Client: The target is a four-helix bundle copper-binding protein from Pseudomonas: MERYKYLDSITAYNSCASACEHCASVCLTEKKAECFRCIQLCRDCADLCRLTATLMLRDSDYAAVASQLCRVACLACAEECALHASAHCQECARSCQVCAEEPSLEQV

The starting minibinder is: GVEELERQIAVTRLRLRYRRHRMAALREVFRMLSEMTDDEEVAEALREQLEEAEREYRRGMRRLRRRLRELIREKRRAQ

The predicted pose of the binder on its target:
């Protein structure tokens, strides 16, 4: 079978979404006020990554702009998570960085 | 100590890099959205939002660059 041309990018977006959801969940159980920004950014990033993956699978006209918005969210999330020493935040920051490095969809 | 200052310098440089890339990506989002609309009121709103985002970006970068300079000075004093 021929591989779908965006399969690697979709895998990266879904992996990043999972890492962000995990990070947000762990931060919620820690109940530290300093984690509020991290939780907000992780949830937004996870949502945008999943949306982008879905739109790419549909070959949607909106996939290109969604991927760029997802990149904005990933970079904001990576910036915030990198400030926190915990293993789950550092892992999330790395996942968001990898996701942000995915090639942009072609813009015509 | 010096080791902590080196860590804070590295983190601050990382934040500068992330914010720079983030603003570049955001400019692309606004450009693409502007191409999708024929509505002048929507186009005006997008321009205003981008201008505000640019102002916030410049302020944030100035603050981070100032912090970086301060950390480097502190490291030199501690050596």
């Amino acid at each position: 079978m021929e591989r779908y041309k965006y399969l690697d990018s979709i895998t990266a977006y879904n992996s990043c979404a999972s890492a962000c959801e995990h990070c947000a969940s762990v931060c919620l159980t820690e109940k530290k006020a300093e984690c509020f920004r991290c939780i907000q950014l992780c949830r937004d990033c996870a949502d945008l990554c999943r949306l982008t993956a879905t739109l790419m699978l549909r070959d949607s006209d909106y996939a290109a702009v969604a991927s760029q918005l997802c990149r904005v969210a990933c970079l904001a999330c990576a910036e915030e998570c990198a400030l926190h020493a915990s293993a789950h935040c550092q892992e999330c920051a790395r996942s968001c960085q990898v996701c942000a490095e995915e090639p942009s969809l072609e813009q015509v | 100590g010096v080791e902590e200052l080196e860590r804070q310098i590295a983190v601050t440089r990382l934040r500068l890099r992330y914010r720079r890339h983030r603003m570049a990506a955001l400019r692309e989002v606004f450009r693409m959205l502007s191409e999708m609309t024929d509505d002048e009121e929507v186009a005006e709103a997008l321009r205003e939002q981008l201008e505000e985002a640019e102002r916030e970006y410049r302020r944030g970068m100035r603050r981070l660059r100032r912090r970086l300079r301060e950390l480097i000075r502190e490291k030199r004093r501690a050596q």

Consultant: Every structure and outcome here is computed, not measured in an assay.

Client: Is the binder variant E28L+E35Q worth pursuing for binding?

Consultant: No, it is predicted to bind worse. In the starting design, E28 on the first helix lies against target Q68 and Q107, while E35 has no lasting contact. The variant cannot be placed reliably on the target. Leucine may be a poor partner for two polar glutamines, but both replacements remove a negative charge, and either could be responsible.

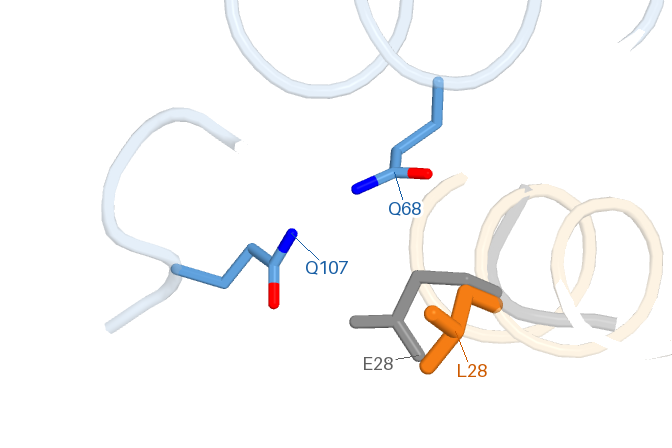
E28L overlaid on the earlier pose near target Q68 and Q107, with the old side chain gray, the new one orange and target residues blue. These views use one predicted model apiece and draw its polar contacts as dashes; the text follows the consensus of the predictions, so the two can differ.

Client: How would binding shift if the binder took on R15K+M32F?

Consultant: It would likely weaken. Binder R15 forms a salt bridge with target E79 and touches L83, while M32 nestles among target A64, V65, Q68 and Q107. Lysine keeps the charge with less reach, and phenylalanine puts a rigid ring in place of a flexible chain. With no dependable pose for the variant, neither explanation is certain.

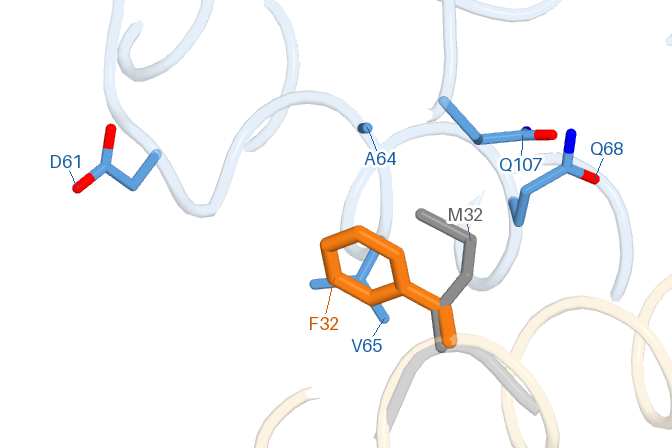
M32F overlaid on the earlier pose, beside target D61, A64, V65, Q68 and Q107.

Client: Characterise the effect of Y18H+A25K.

Consultant: Unfavourable: predicted binding suffers. Binder Y18 rests on target A78, E79 and Q97 and hydrogen-bonds to Q97, and A25 sits against target R71. Histidine may fall short of Q97, and lysine may be repelled by R71, though the variant's placement is too uncertain to tell.

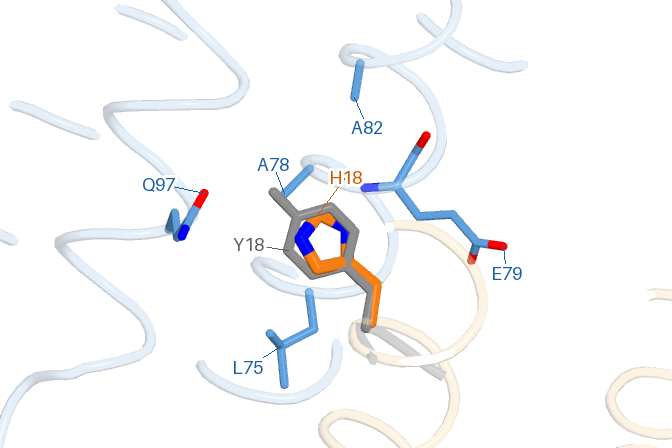
Y18H overlaid on the earlier pose, near target A78, E79 and Q97.

Client: Is R15Q+M32F worth pursuing?

Consultant: No, it is expected to bind worse than the starting design, and no clear binding arrangement emerges. Neutral glutamine cannot keep the salt bridge to target E79. However, both variants at position 15 also carry M32F, so neither shows what losing the arginine costs.

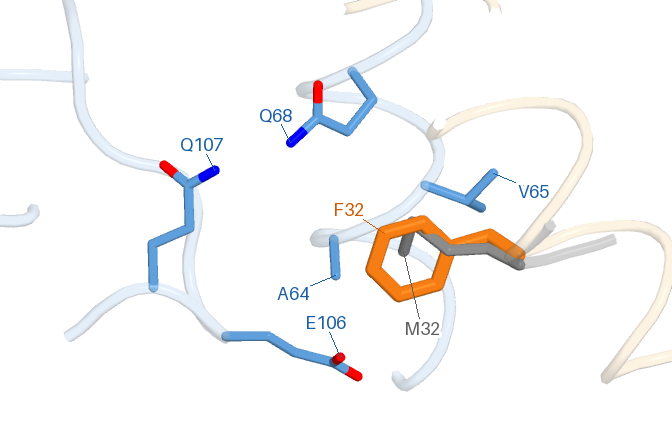
M32F with target A64, V65, Q68, E106 and Q107.

Client: How would binding shift with M32L alone?

Consultant: The prediction is that it weakens, and the pose becomes doubtful. Leucine is hydrophobic too, but shorter and branched. That suggests the patch around target A64, V65 and Q68 needs methionine's reach or flexibility as well as a nonpolar surface.

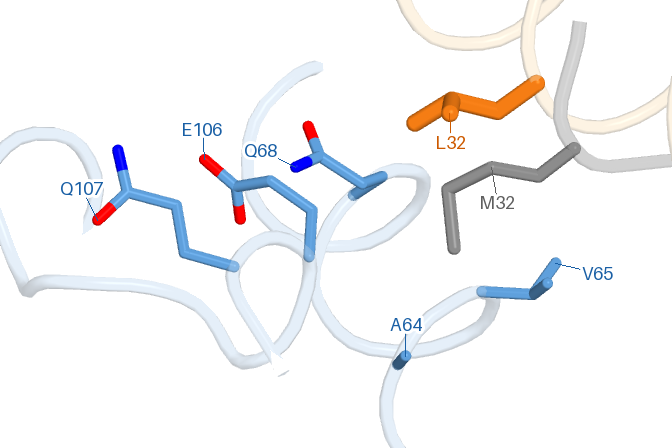
M32L with target A64, V65, Q68, E106 and Q107.

Client: What is the effect of M32F by itself?

Consultant: Unfavourable: modelled binding suffers, again without a trustworthy pose. The ring presumably cannot mould itself to the surface that methionine covers. Since this replacement is harmful alone, it could account for the losses in both earlier pairs containing it.

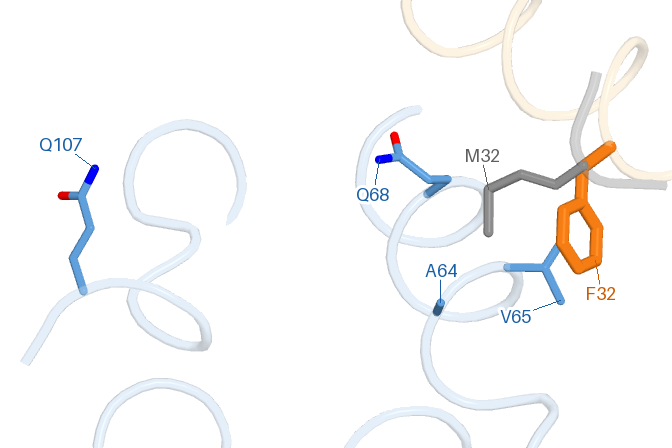
M32F beside target A64, V65, Q68 and Q107.

Client: Is the E48Q variant worth pursuing?

Consultant: No, it is predicted to bind worse. E48 is on the binder's second helix and makes no consistent contact with the target, yet neutralising it leaves the complex ill defined. The contacts do not explain this result.

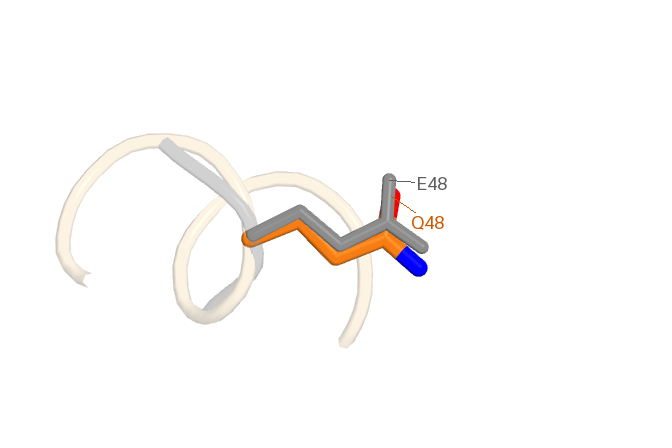
E48Q overlaid on the earlier pose, with no target residue close enough to draw.

Client: How would binding respond to R19K?

Consultant: It is expected to weaken. Binder R19 lies against target E79 and forms a salt bridge with it, whereas the variant has no reliable placement. The charge is preserved, so arginine's length and its broad, hydrogen-bonding guanidinium group probably matter here.

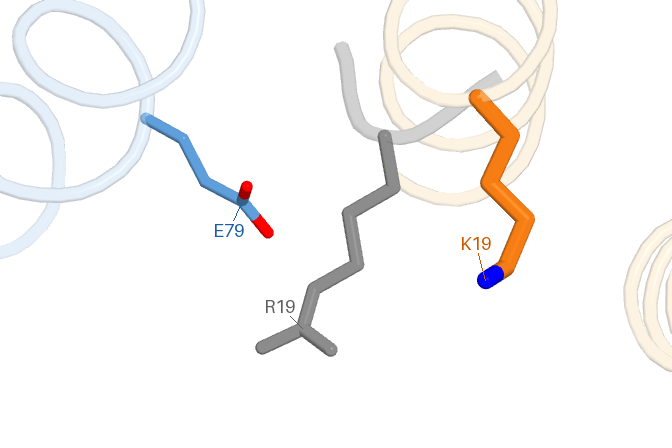
R19K beside target E79.

Client: Characterise the effect of E28Q.

Consultant: Unfavourable: computed binding suffers, and the starting design remains the current lead. Glutamine is close to glutamate in size and could in principle meet target Q68 and Q107, but the pose becomes uncertain. Both replacements tried at 28 remove its charge, which may matter even though E28 makes no salt bridge to the target.

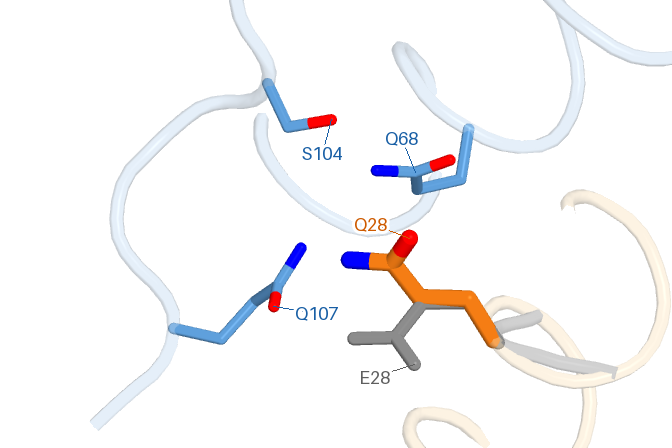
E28Q overlaid on the earlier pose, near target Q68, S104 and Q107.

Client: Is H21M worth pursuing?

Consultant: Yes, it is predicted to bind far better, and it becomes the current lead. Both histidine and methionine at 21 contact target L75, but a flexible, nonpolar chain plausibly fits that leucine better than a polar ring does. Nearby binder residues gain too: R17 forms a salt bridge with target E101, and Y18 now also touches L75.

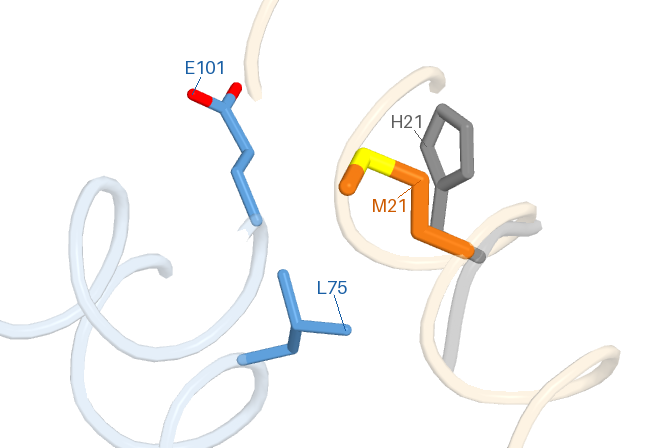
H21M with target L75 and E101.

Client: How would binding shift if that lead took on R22L+L64F?

Consultant: It would likely weaken sharply, with no credible pose predicted. In the current lead, R22 lies across target V72, L75 and A76 and hydrogen-bonds to the backbone of V72, a bond leucine's side chain cannot make. Binder L64, on the second helix, only grazes target E79. Losing the arginine is the more obvious suspect, but the larger ring at 64 may contribute.

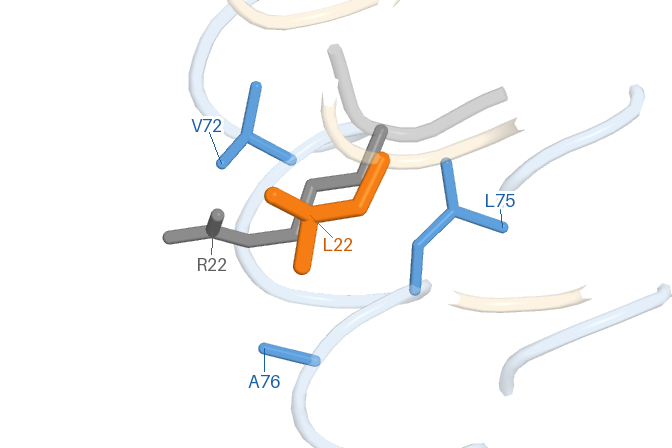
R22L with target V72, L75 and A76.

Client: How would you characterise Y18L+R63A?

Consultant: Favourable: predicted binding improves, so both replacements join H21M in the current lead. L18 keeps tyrosine's contacts with target A78, E79 and Q97, but gives up L75 and the hydrogen bond to Q97. Binder R17 now hydrogen-bonds to Q97, perhaps compensating, while M36 loses a contact with target V65. Position 63, on the second helix, has no stable contact before or after, but the gain cannot be assigned to either replacement alone.

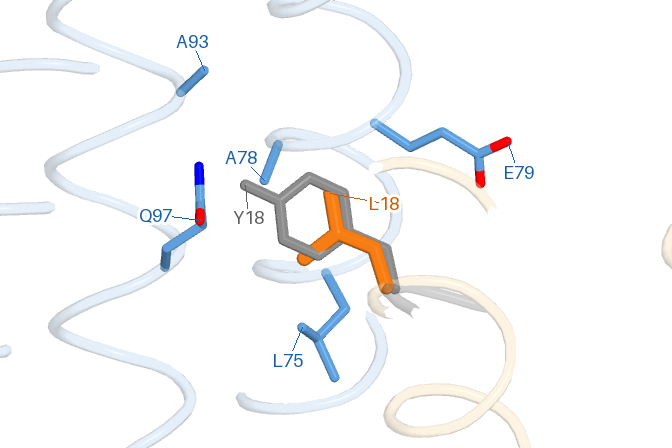
Y18L with target L75, A78, E79, A93 and Q97.

Client: Is M21V+L33Y worth taking further?

Consultant: No, it is expected to bind far worse, and its position on the target is unresolved. In the current lead, M21 meets target L75 and L33 meets target V65. Valine may be too short to cover L75 and is less suited to a helix, while tyrosine may be too bulky beside V65. Their effects cannot be separated here.

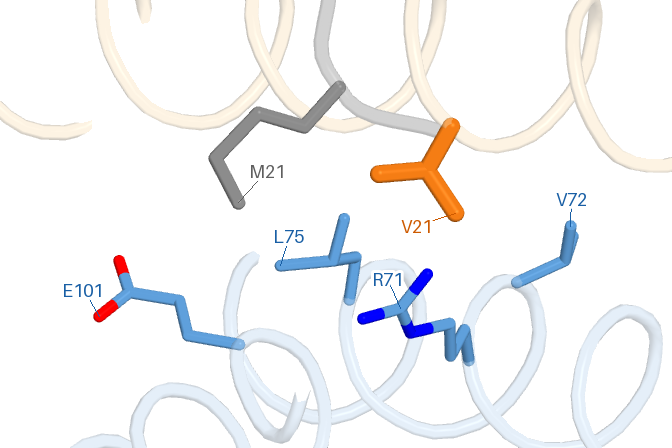
M21V with target R71, V72, L75 and E101.

Client: How would binding change with A25I+M32I?

Consultant: It is predicted to weaken greatly, leaving no convincing pose. The small A25 sits against target R71, where isoleucine could crowd the interface. M32 covers target A64, V65 and Q68, and isoleucine, like leucine and phenylalanine, lacks its slender, flexible chain. Either replacement, or both, could cause the drop.

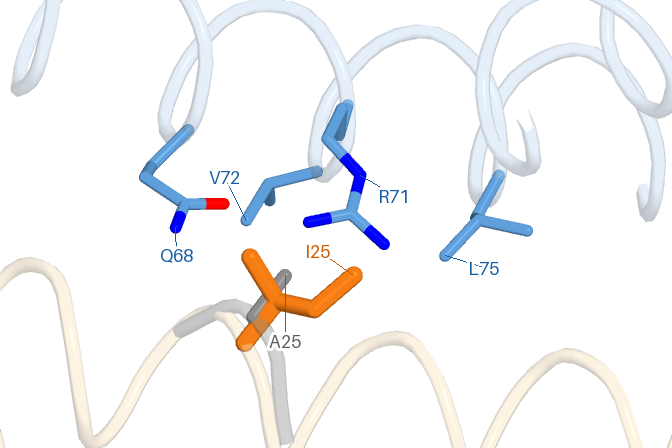
A25I with target Q68, R71, V72 and L75.

Client: Characterise the effect of R17S+V29A.

Consultant: Strongly unfavourable: modelled binding falls a long way. Binder R17 has a hydrogen bond to target Q97 and a salt bridge to E101, whereas serine makes no lasting contact. V29 sits against target Q68 and L69, whereas alanine only brushes V65 and Q68. Shortening these side chains costs polar links and packing together, and both losses may count.

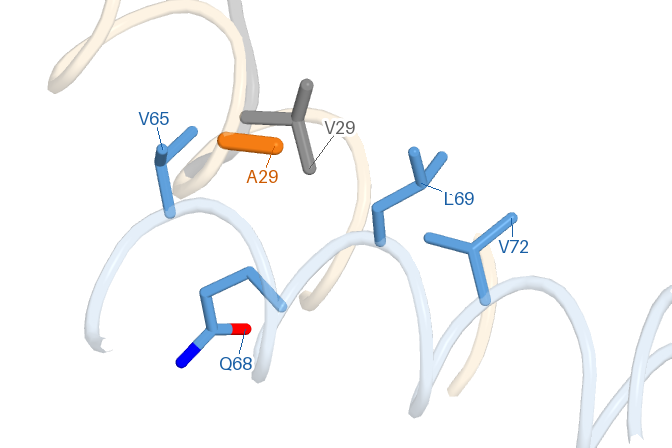
V29A with target V65, Q68, L69 and V72.

Client: Is L18M worth pursuing?

Consultant: No, it is predicted to bind worse. Methionine touches the same target residues as leucine, A78, E79 and Q97, and binder M36 even regains target V65. The contacts therefore do not explain the loss. Leucine's more compact, less flexible shape may simply fit this spot better.

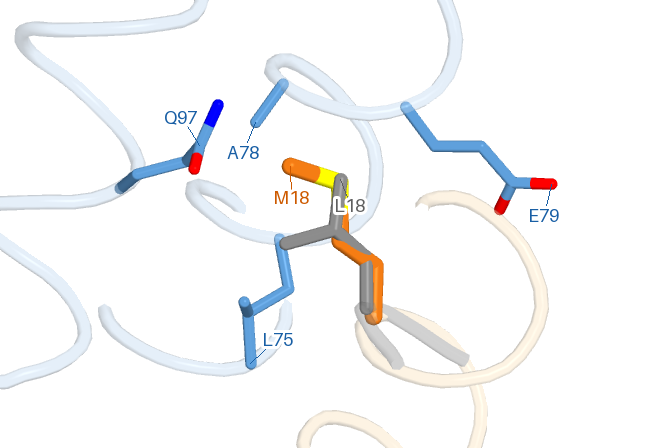
L18M with target L75, A78, E79 and Q97.

Client: How would binding shift with L33M?

Consultant: Predicted binding stays about the same, so the current lead keeps L33. Leucine rests against target V65, while methionine only skims it. This position seems to tolerate a looser contact from another hydrophobic side chain of similar size.

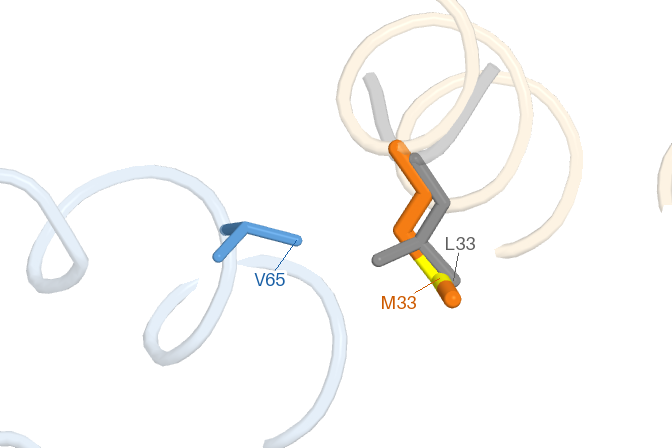
L33M beside target V65.

Client: Which design comes out best overall?

Consultant: The one carrying Y18L+H21M+R63A. It is predicted to bind far better than the starting design, with a confidently modelled interface. Its sequence is: GVEELERQIAVTRLRLRLRRMRMAALREVFRMLSEMTDDEEVAEALREQLEEAEREYRRGMRALRRRLRELIREKRRAQ

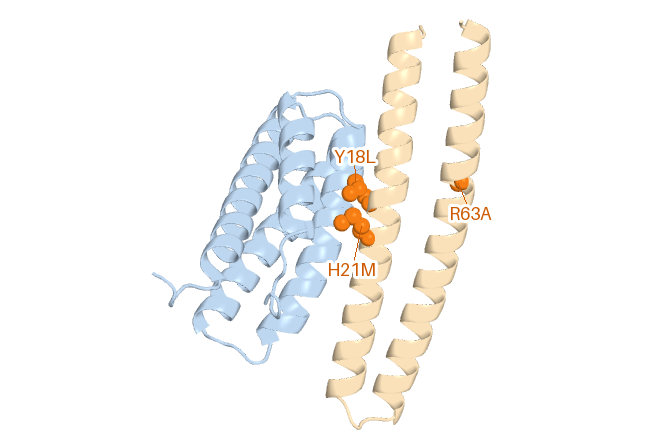
The whole final complex, with the target pale blue, the binder pale orange and side chains that differ from the start as orange spheres.

Client: What does this target want from a binder?

Consultant: The predictions favour one binder helix that combines nonpolar packing with long, charged side chains. The clearest gain is methionine at 21, against target L75. Leucine at 18 does better than methionine and, when paired with R63A, better than tyrosine. Further along the helix, A25 meets target R71, L26 meets V72, V29 meets Q68 and L69, and M36 meets Y62. Position 32 favours flexible methionine over target A64, V65 and Q68, while 33 accepts leucine or methionine.

Arginines supply the polar links. Binder R15, R19 and R22 form salt bridges with target E79, and R17 reaches Q97 and E101. Of these, only R19 is replaced in isolation, and there even lysine falls short.

The predictions argue against leucine or phenylalanine at 32, and against neutralising binder E28 or E48, although E48 has no steady partner on the target. More tentatively, because the evidence comes from paired replacements, they discourage adding bulk at 25 or 33 and shortening the side chains at 17, 21, 22 or 29.